Designing a minibinder for an Enterococcus PTS EIIA domain

The target is the PTS EIIA type-2 domain-containing protein from Enterococcus.

Target sequence: MTAEAEKFASELFVSLDVTKENLQELYQDIGNELVGKGMVVSDYGEKLQQREANFPTGLVTNFGNVAIPHTDAKYVKKPFVYAIRLTDEVITKRMDQPEIEIPVKLLFVLGFTKSEYQLVLLTKMMQALNNESISNQFQQVDSPERFKEVLKEQL

Starting binder: DPEEELQEEIEEEIQEVYPKVLKALAIIFRLQDIYLELEESGEPGAERKMRRVAALIKRTMRLYRRLAREYFALRRELARVRAIRARKAAARS

This is the structural model for those sequences.
């Protein structure tokens, strides 16, 4: 990961083959972990769940469905990307058509501390998600360390 | 090589469209944060401002959908052209 990339994603977290019944359970657990690591404010998990409920982030790509849940920058203390791959698909709503439900297995929780970093981070993530080789690696790698290496190369 | 020229043309079109997709997406996310901030504030006139922000979200979302559709179509065409070139290169070796 380049020195420039560390400004908008200084920490990368990866959890593979996570089993959850629904995304609210997932976001609560991720929020608690991030609070404990000093990455976010104390009510981050609640804010993440509220934002996703009001404005879903499900995306249909050429290589699979993903979600990119996030909060306003004011809830983030240090920039991060938290990648999660679920064991089983969980239902979410499409960002651009929230009446449509889509299954997702791959999620990227985005934590940016400044709005000017949002566009750069989105650029890198969208490029990665629309690359067949990279998308296949995110779906297939069997270690968090290897996933993180692949993610770092994209950022 | 005609496929090389086509690939370069598609790549140029992608580079033109892609920043517009991402800018629209970033604007949508910012508007959504503003909407939620207004809702939490409870200030006089917040409801009227929220309706205006919601209308802007809908308009920008329509733009995003058009741009994203174009971008993904170009990416699919690029993949098709690259596959053709790979087959022709293999046949020549």
């Amino acid at each position: 990961m380049t020195a420039e990339a560390e400004k908008f994603a200084s920490e990368l977290f990866v959890s593979l083959d996570v089993t959850k019944e629904n995304l609210q359970e997932l976001y609560q657990d991720i929020g608690n972990e991030l609070v404990g690591k000093g990455m976010v404010v104390s009510d981050y998990g609640e804010k993440l769940q509220q934002r996703e409920a009001n404005f879903p982030t499900g995306l249909v790509t050429n290589f699979g469905n993903v979600a990119i849940p996030h909060t306003d920058a004011k809830y983030v203390k240090k920039p991060f990307v938290y990648a999660i791959r679920l064991t089983d698909e969980v239902i979410t709503k499409r960002m651009d058509q929230p009446e449509i439900e889509i299954p997702v297995k791959l999620l990227f929780v985005l934590g940016f501390t400044k709005s000017e970093y949002q566009l750069v981070l989105l650029t890198k993530m969208m490029q990665a998600l629309n690359n067949e080789s990279i998308s296949n690696q995110f779906q297939q790698v069997d270690s968090p360390e290897r996933f993180k290496e692949v993610l770092k190369e994209q950022l | 090589d005609p496929e090389e020229e086509l690939q370069e043309e598609i790549e140029e079109e992608i580079q033109e469209v892609y920043p517009k997709v991402l800018k629209a997406l970033a604007i949508i996310f910012r508007l959504q944060d503003i909407y939620l901030e207004l809702e939490e504030s409870g200030e006089p006139g917040a409801e009227r401002k929220m309706r205006r922000v919601a209308a802007l979200i809908k308009r920008t979302m329509r733009l995003y959908r058009r741009l994203a559709r174009e971008y993904f179509a170009l990416r699919r065409e690029l993949a098709r052209v690259r596959a053709i070139r790979a087959r022709k290169a293999a046949a020549r070796s």

All structures and binding changes here are computed predictions, unconfirmed by measurement.

What does A26E do in the binder's first helix? The mutant ranks about the same, so the starting design stays. Alanine only grazes the target's Q118 and L122, while glutamate reaches L119. A charged side chain probably gains little from a greasy neighbour.

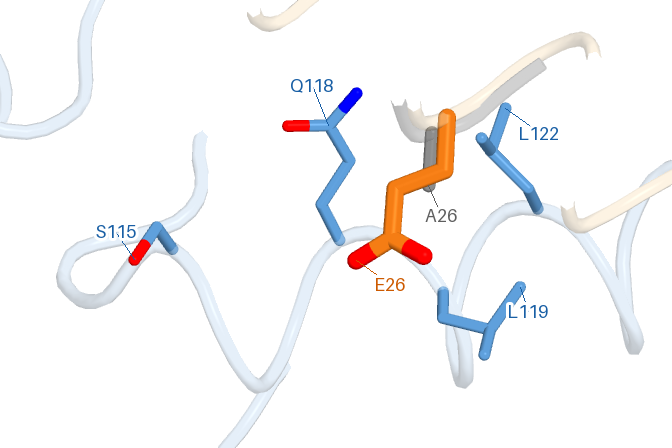
A26E near target Q118, L119 and L122, with the old side chain gray, the new one orange and target residues blue. Only one of the repeated predictions is pictured each time, with dashes for its possible hydrogen bonds; the text follows the consensus of the predictions, so the two can differ.

How does K49A, in the second helix, compare? Computed binding is essentially unchanged, and the substitution is left behind. Neither lysine nor alanine makes lasting contact with the target.

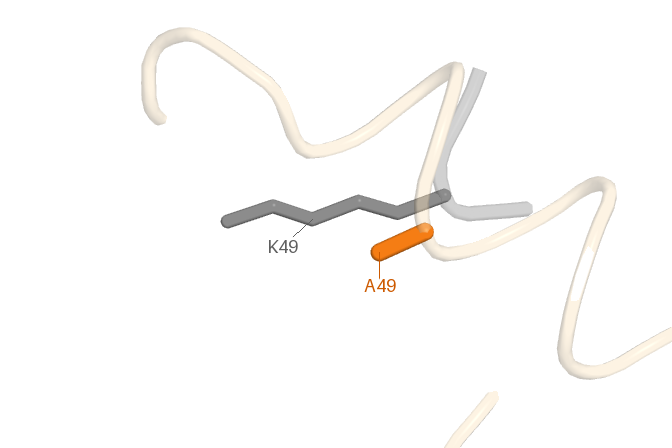
K49A, with no target residue close enough to draw.

What follows from Q32Y in the first helix? It ranks far worse and is dropped. Glutamine hydrogen-bonds to target R51 and rests against F55. Tyrosine lies against both but loses the bond, and its bulky ring may fit poorly here.

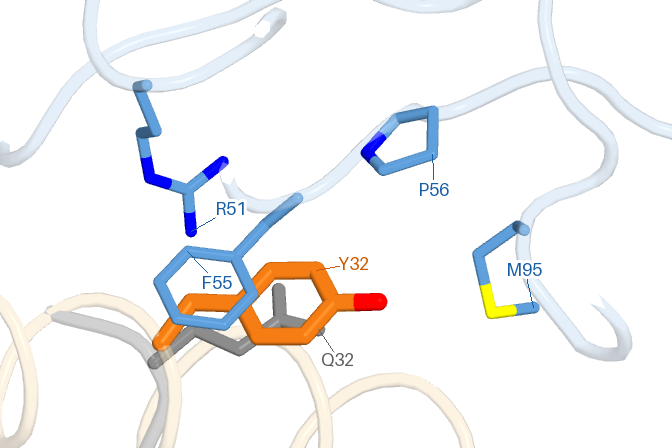
Q32Y beside target R51 and F55.

What happens when Y64F removes a hydroxyl from the second helix? The ranking holds steady, and tyrosine stays. It sits against the target's M95 and D96 loop, whereas phenylalanine only brushes D96. The hydroxyl appears dispensable.

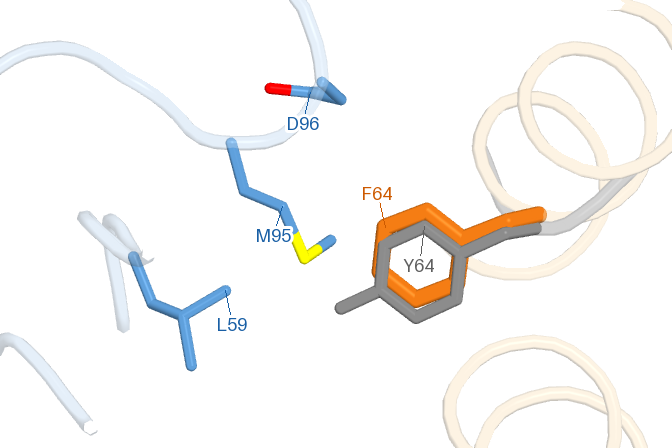
Y64F near target M95 and D96.

How does D33W fare in the first helix? Computed binding goes down, so aspartate stays. It forms a salt bridge with target R51, though it lies near the like-charged D72. Tryptophan hydrogen-bonds to D72 and touches Y75, which apparently cannot make up for the lost charge pair.

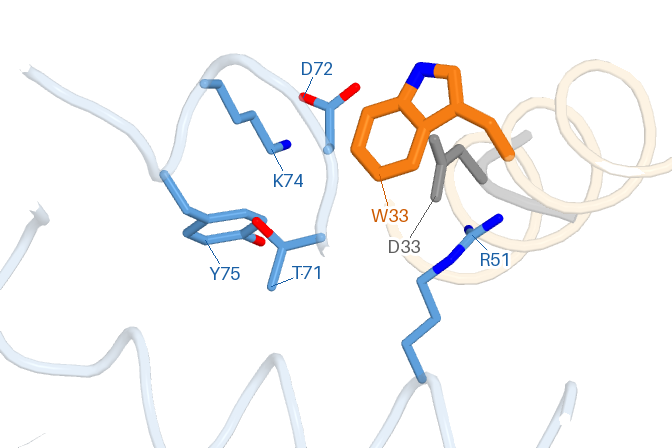
D33W among target R51, D72 and Y75.

What about A26L in the first helix? This mutant ranks better and becomes the best design so far. Where alanine hardly reaches the target, leucine nestles against L119 and L122 on a target helix, plausibly filling a hydrophobic gap. The gain comes even though binder F29 and Q32 lose their hydrogen bonds to target R51.

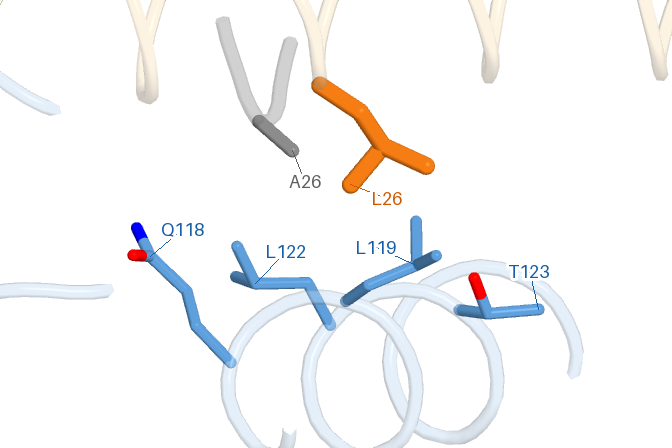
A26L beside target L119 and L122.

What comes of D33R/R65D, which reverses a charge on each helix? Computed binding goes down sharply, and neither is kept. R33 bonds to target Q118 and the S115 backbone but gives up the R51 salt bridge. D65 trades arginine's bond to the target's D96 backbone for a salt bridge with R94, while bringing its negative charge near D96. Either substitution could be responsible.

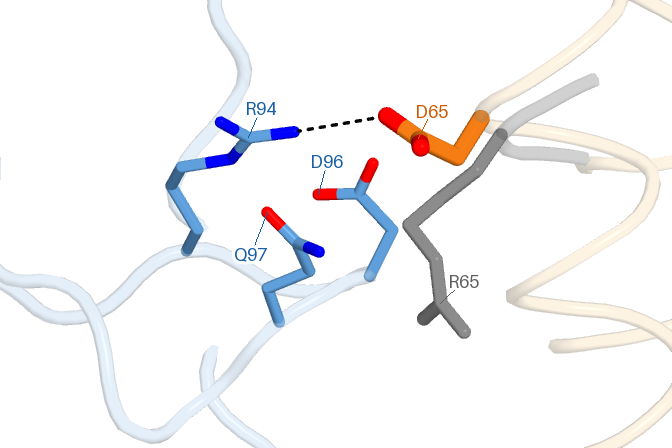
R65D near target R94, D96 and Q97.

How does L25F/R75Q, again one substitution per helix, compare? Computed binding goes up, making this the best design so far, with L26 retained. F25 keeps leucine's contacts with target L59, M95 and M126 and adds L122, suggesting that the ring fills this hydrophobic patch more fully. Q75 keeps arginine's bond to the target's N130 backbone, loses contact with F63 and the N130 side chain, and bonds to N62. Neither substitution is tested alone, so the credit cannot be divided.

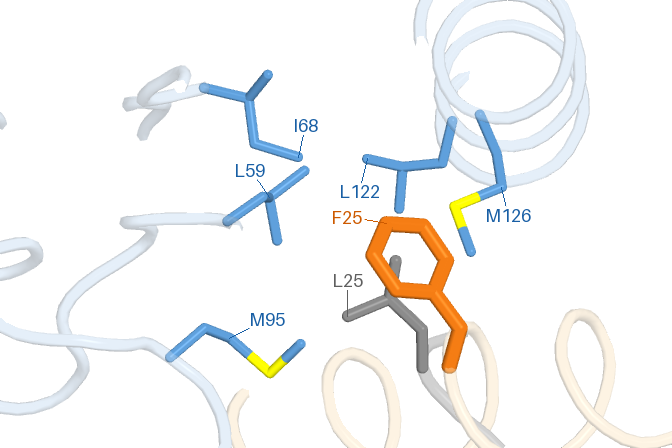
L25F among target L59, M95, L122 and M126.

What does L36I do in the first helix? It ranks level with the best design so far, and leucine stays. Both isomers lie against target R51 and F55, so the branch position seems to matter little.

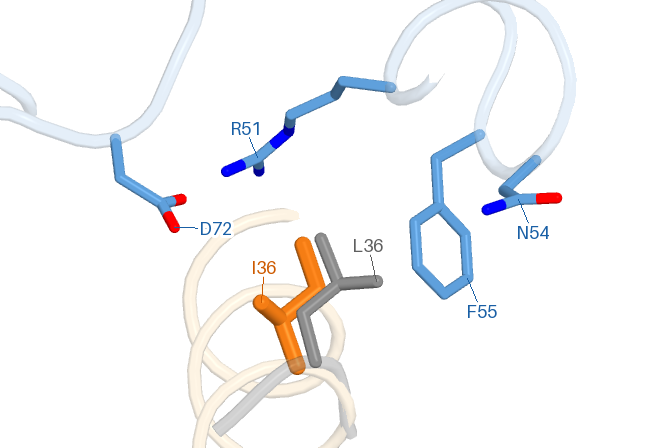
L36I beside target R51 and F55.

What is the effect of Y71G/F72K in the second helix? The mutant ranks worse and is discarded. G71 loses tyrosine's contact with target N130. F72 lies along target V60, T61 and N62, whereas lysine only skims N62. Binder Q75 also loses its hydrogen bonds. Removing both rings probably loosens this end of the interface, and glycine may weaken the helix.

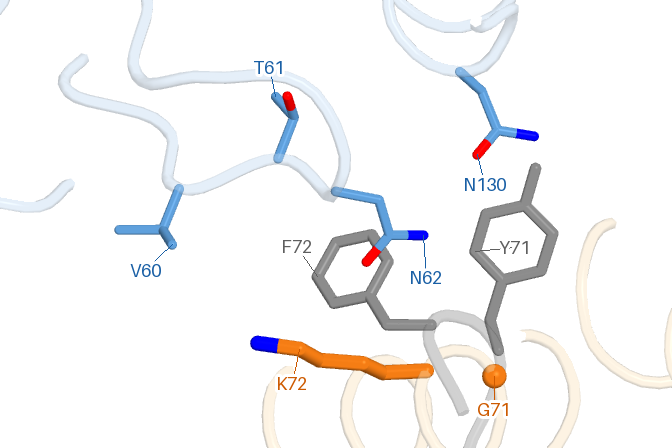
Y71G/F72K near target V60, T61, N62 and N130.

Where does L22P/L26F, in the first helix, land? Computed binding goes down, so both leucines remain. P22 touches target L122 and T123 but loses leucine's contact with M126. F26 keeps L119 but swaps L122 for Q118. Proline may distort the helix, or the ring may be too large; the pair cannot separate these explanations.

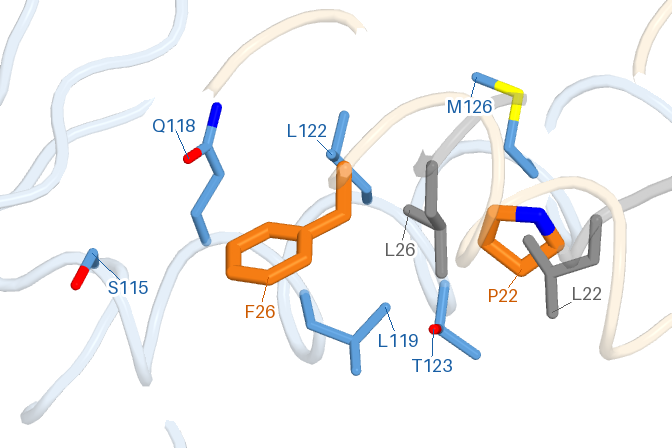
L22P/L26F along target Q118, L119, L122, T123 and M126.

What happens with Q75S in the second helix? The ranking hardly moves, and glutamine stays. The shorter serine gives up the hydrogen bonds to target N62 and the N130 backbone, only grazing N62. Those bonds seem to contribute little, which hints that F25 drove the earlier gain.

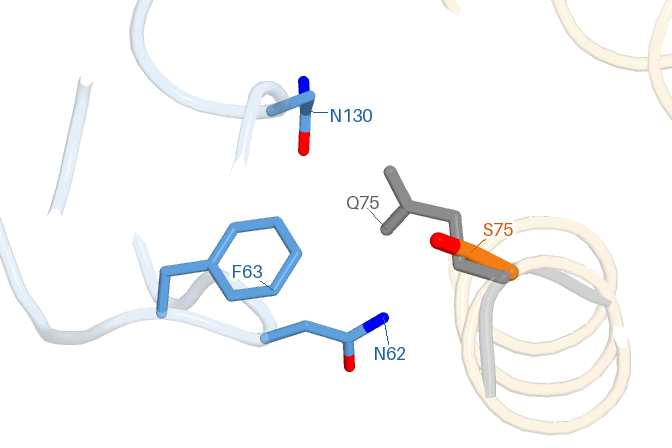
Q75S near target N62 and N130.

How does F25K/E40I fare in the first helix? It ranks worse and is not carried forward. K25 keeps target M95 and M126 but loses the ring's contacts with L59 and L122, and it places a charge in a hydrophobic patch. I40 forfeits glutamate's salt bridge with target K74. Both could plausibly cost something.

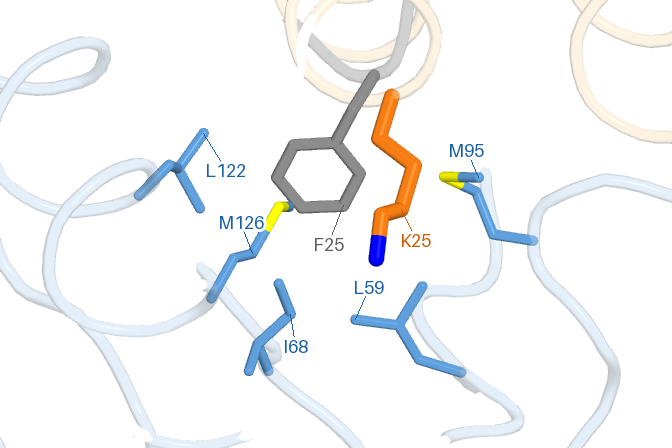
F25K among target L59, M95, L122 and M126.

What follows from L22F/D33G in the same helix? Computed binding goes down steeply, and the pair is dropped. F22 meets target T123 and M126 just as leucine does, while G33 leaves the interface and R51 loses its salt bridge. That loss recurs in every position 33 mutant, making it a likely cause, though the larger ring or glycine's flexibility may contribute.

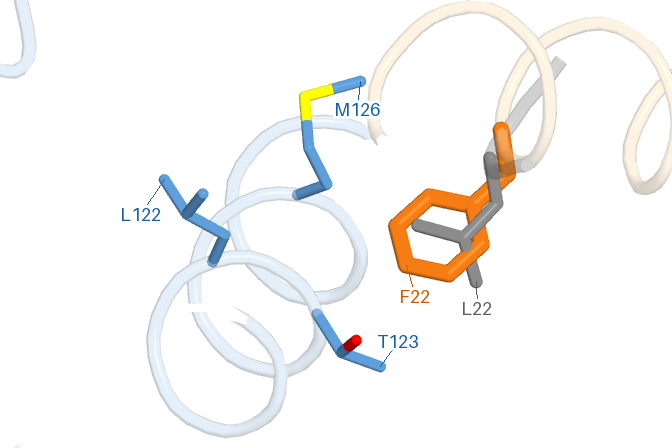
L22F beside target T123 and M126.

What does Y18F do in the first helix? Computed binding stays about level, and tyrosine is retained. Both rings rest on target M126, and phenylalanine also touches Q127. The hydroxyl seems unnecessary in this design.

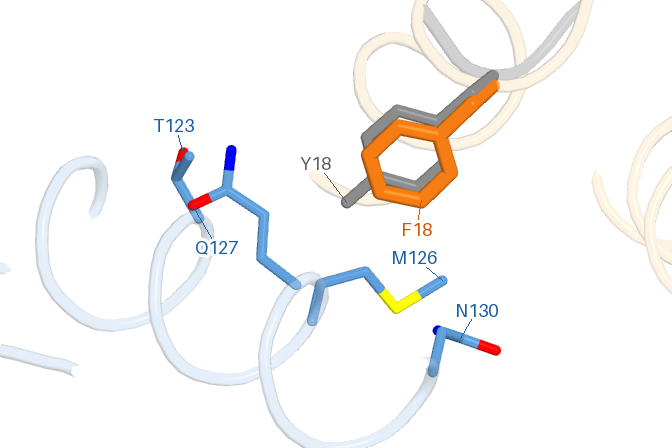
Y18F near target M126 and Q127.

How does L26N/Y64L, spanning both helices, compare? It ranks far worse and is set aside. N26 bonds to target Q118 and still touches L119, but loses L122. L64 loses tyrosine's contacts with target M95, D96 and M126. Reduced hydrophobic contact at either site could explain the drop.

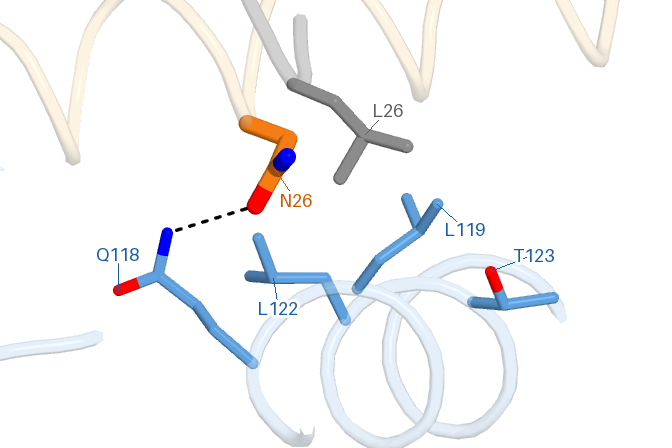
L26N near target Q118, L119 and L122.

What comes of Q32S in the first helix? The mutant ranks about the same, so glutamine stays. Its bond to target R51 is already absent in this design, and both side chains simply touch F55. Tolerance of serine suggests that tyrosine's earlier problem was bulk.

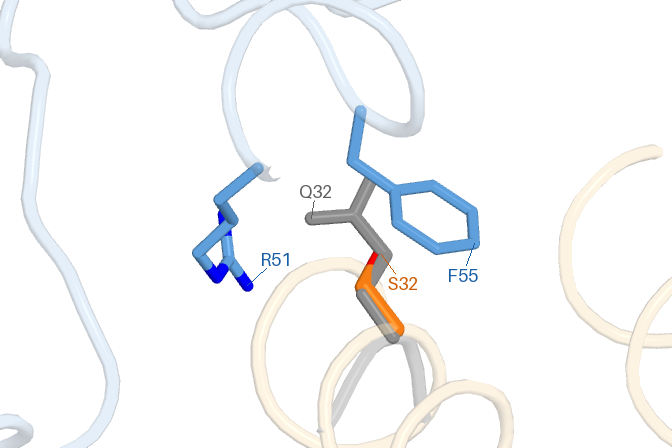
Q32S beside target R51 and F55.

The best design overall carries L25F/A26L/R75Q and ranks better than the start, with a confidently predicted interface.

Final binder: DPEEELQEEIEEEIQEVYPKVLKAFLIIFRLQDIYLELEESGEPGAERKMRRVAALIKRTMRLYRRLAREYFALQRELARVRAIRARKAAARS

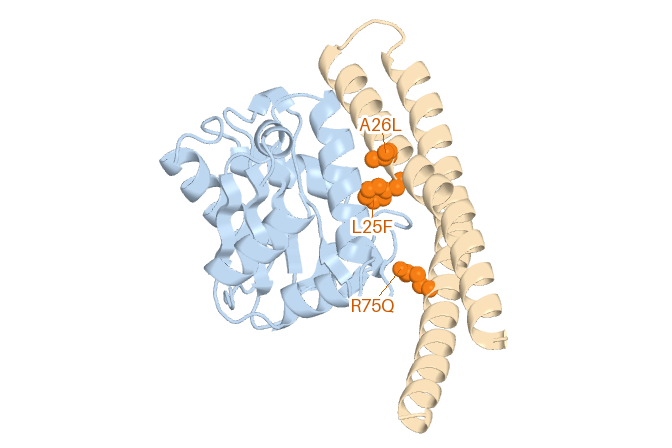
The final complex, with the target pale blue, the binder pale orange and the changed side chains as orange spheres.

For this target, the predictions favor a hydrophobic centre on the binder's first helix: leucine at 26 against target L119 and L122, and probably phenylalanine at 25 against L59, M95, L122 and M126. Binder L22 and F29 border that centre. They also favor aspartate at 33, paired with target R51. On the second helix, paired substitutions tentatively support aromatic rings at 64, 71 and 72, and R65 against the target's D96 loop.

The predictions tolerate phenylalanine at 18 or 64, serine at 32 or 75, isoleucine at 36 and alanine at 49. They argue against a bulky ring at 32 and against losing the acid at 33. With less certainty, they also disfavor a charge at 25, asparagine or phenylalanine at 26, and proline or glycine within the binding helices.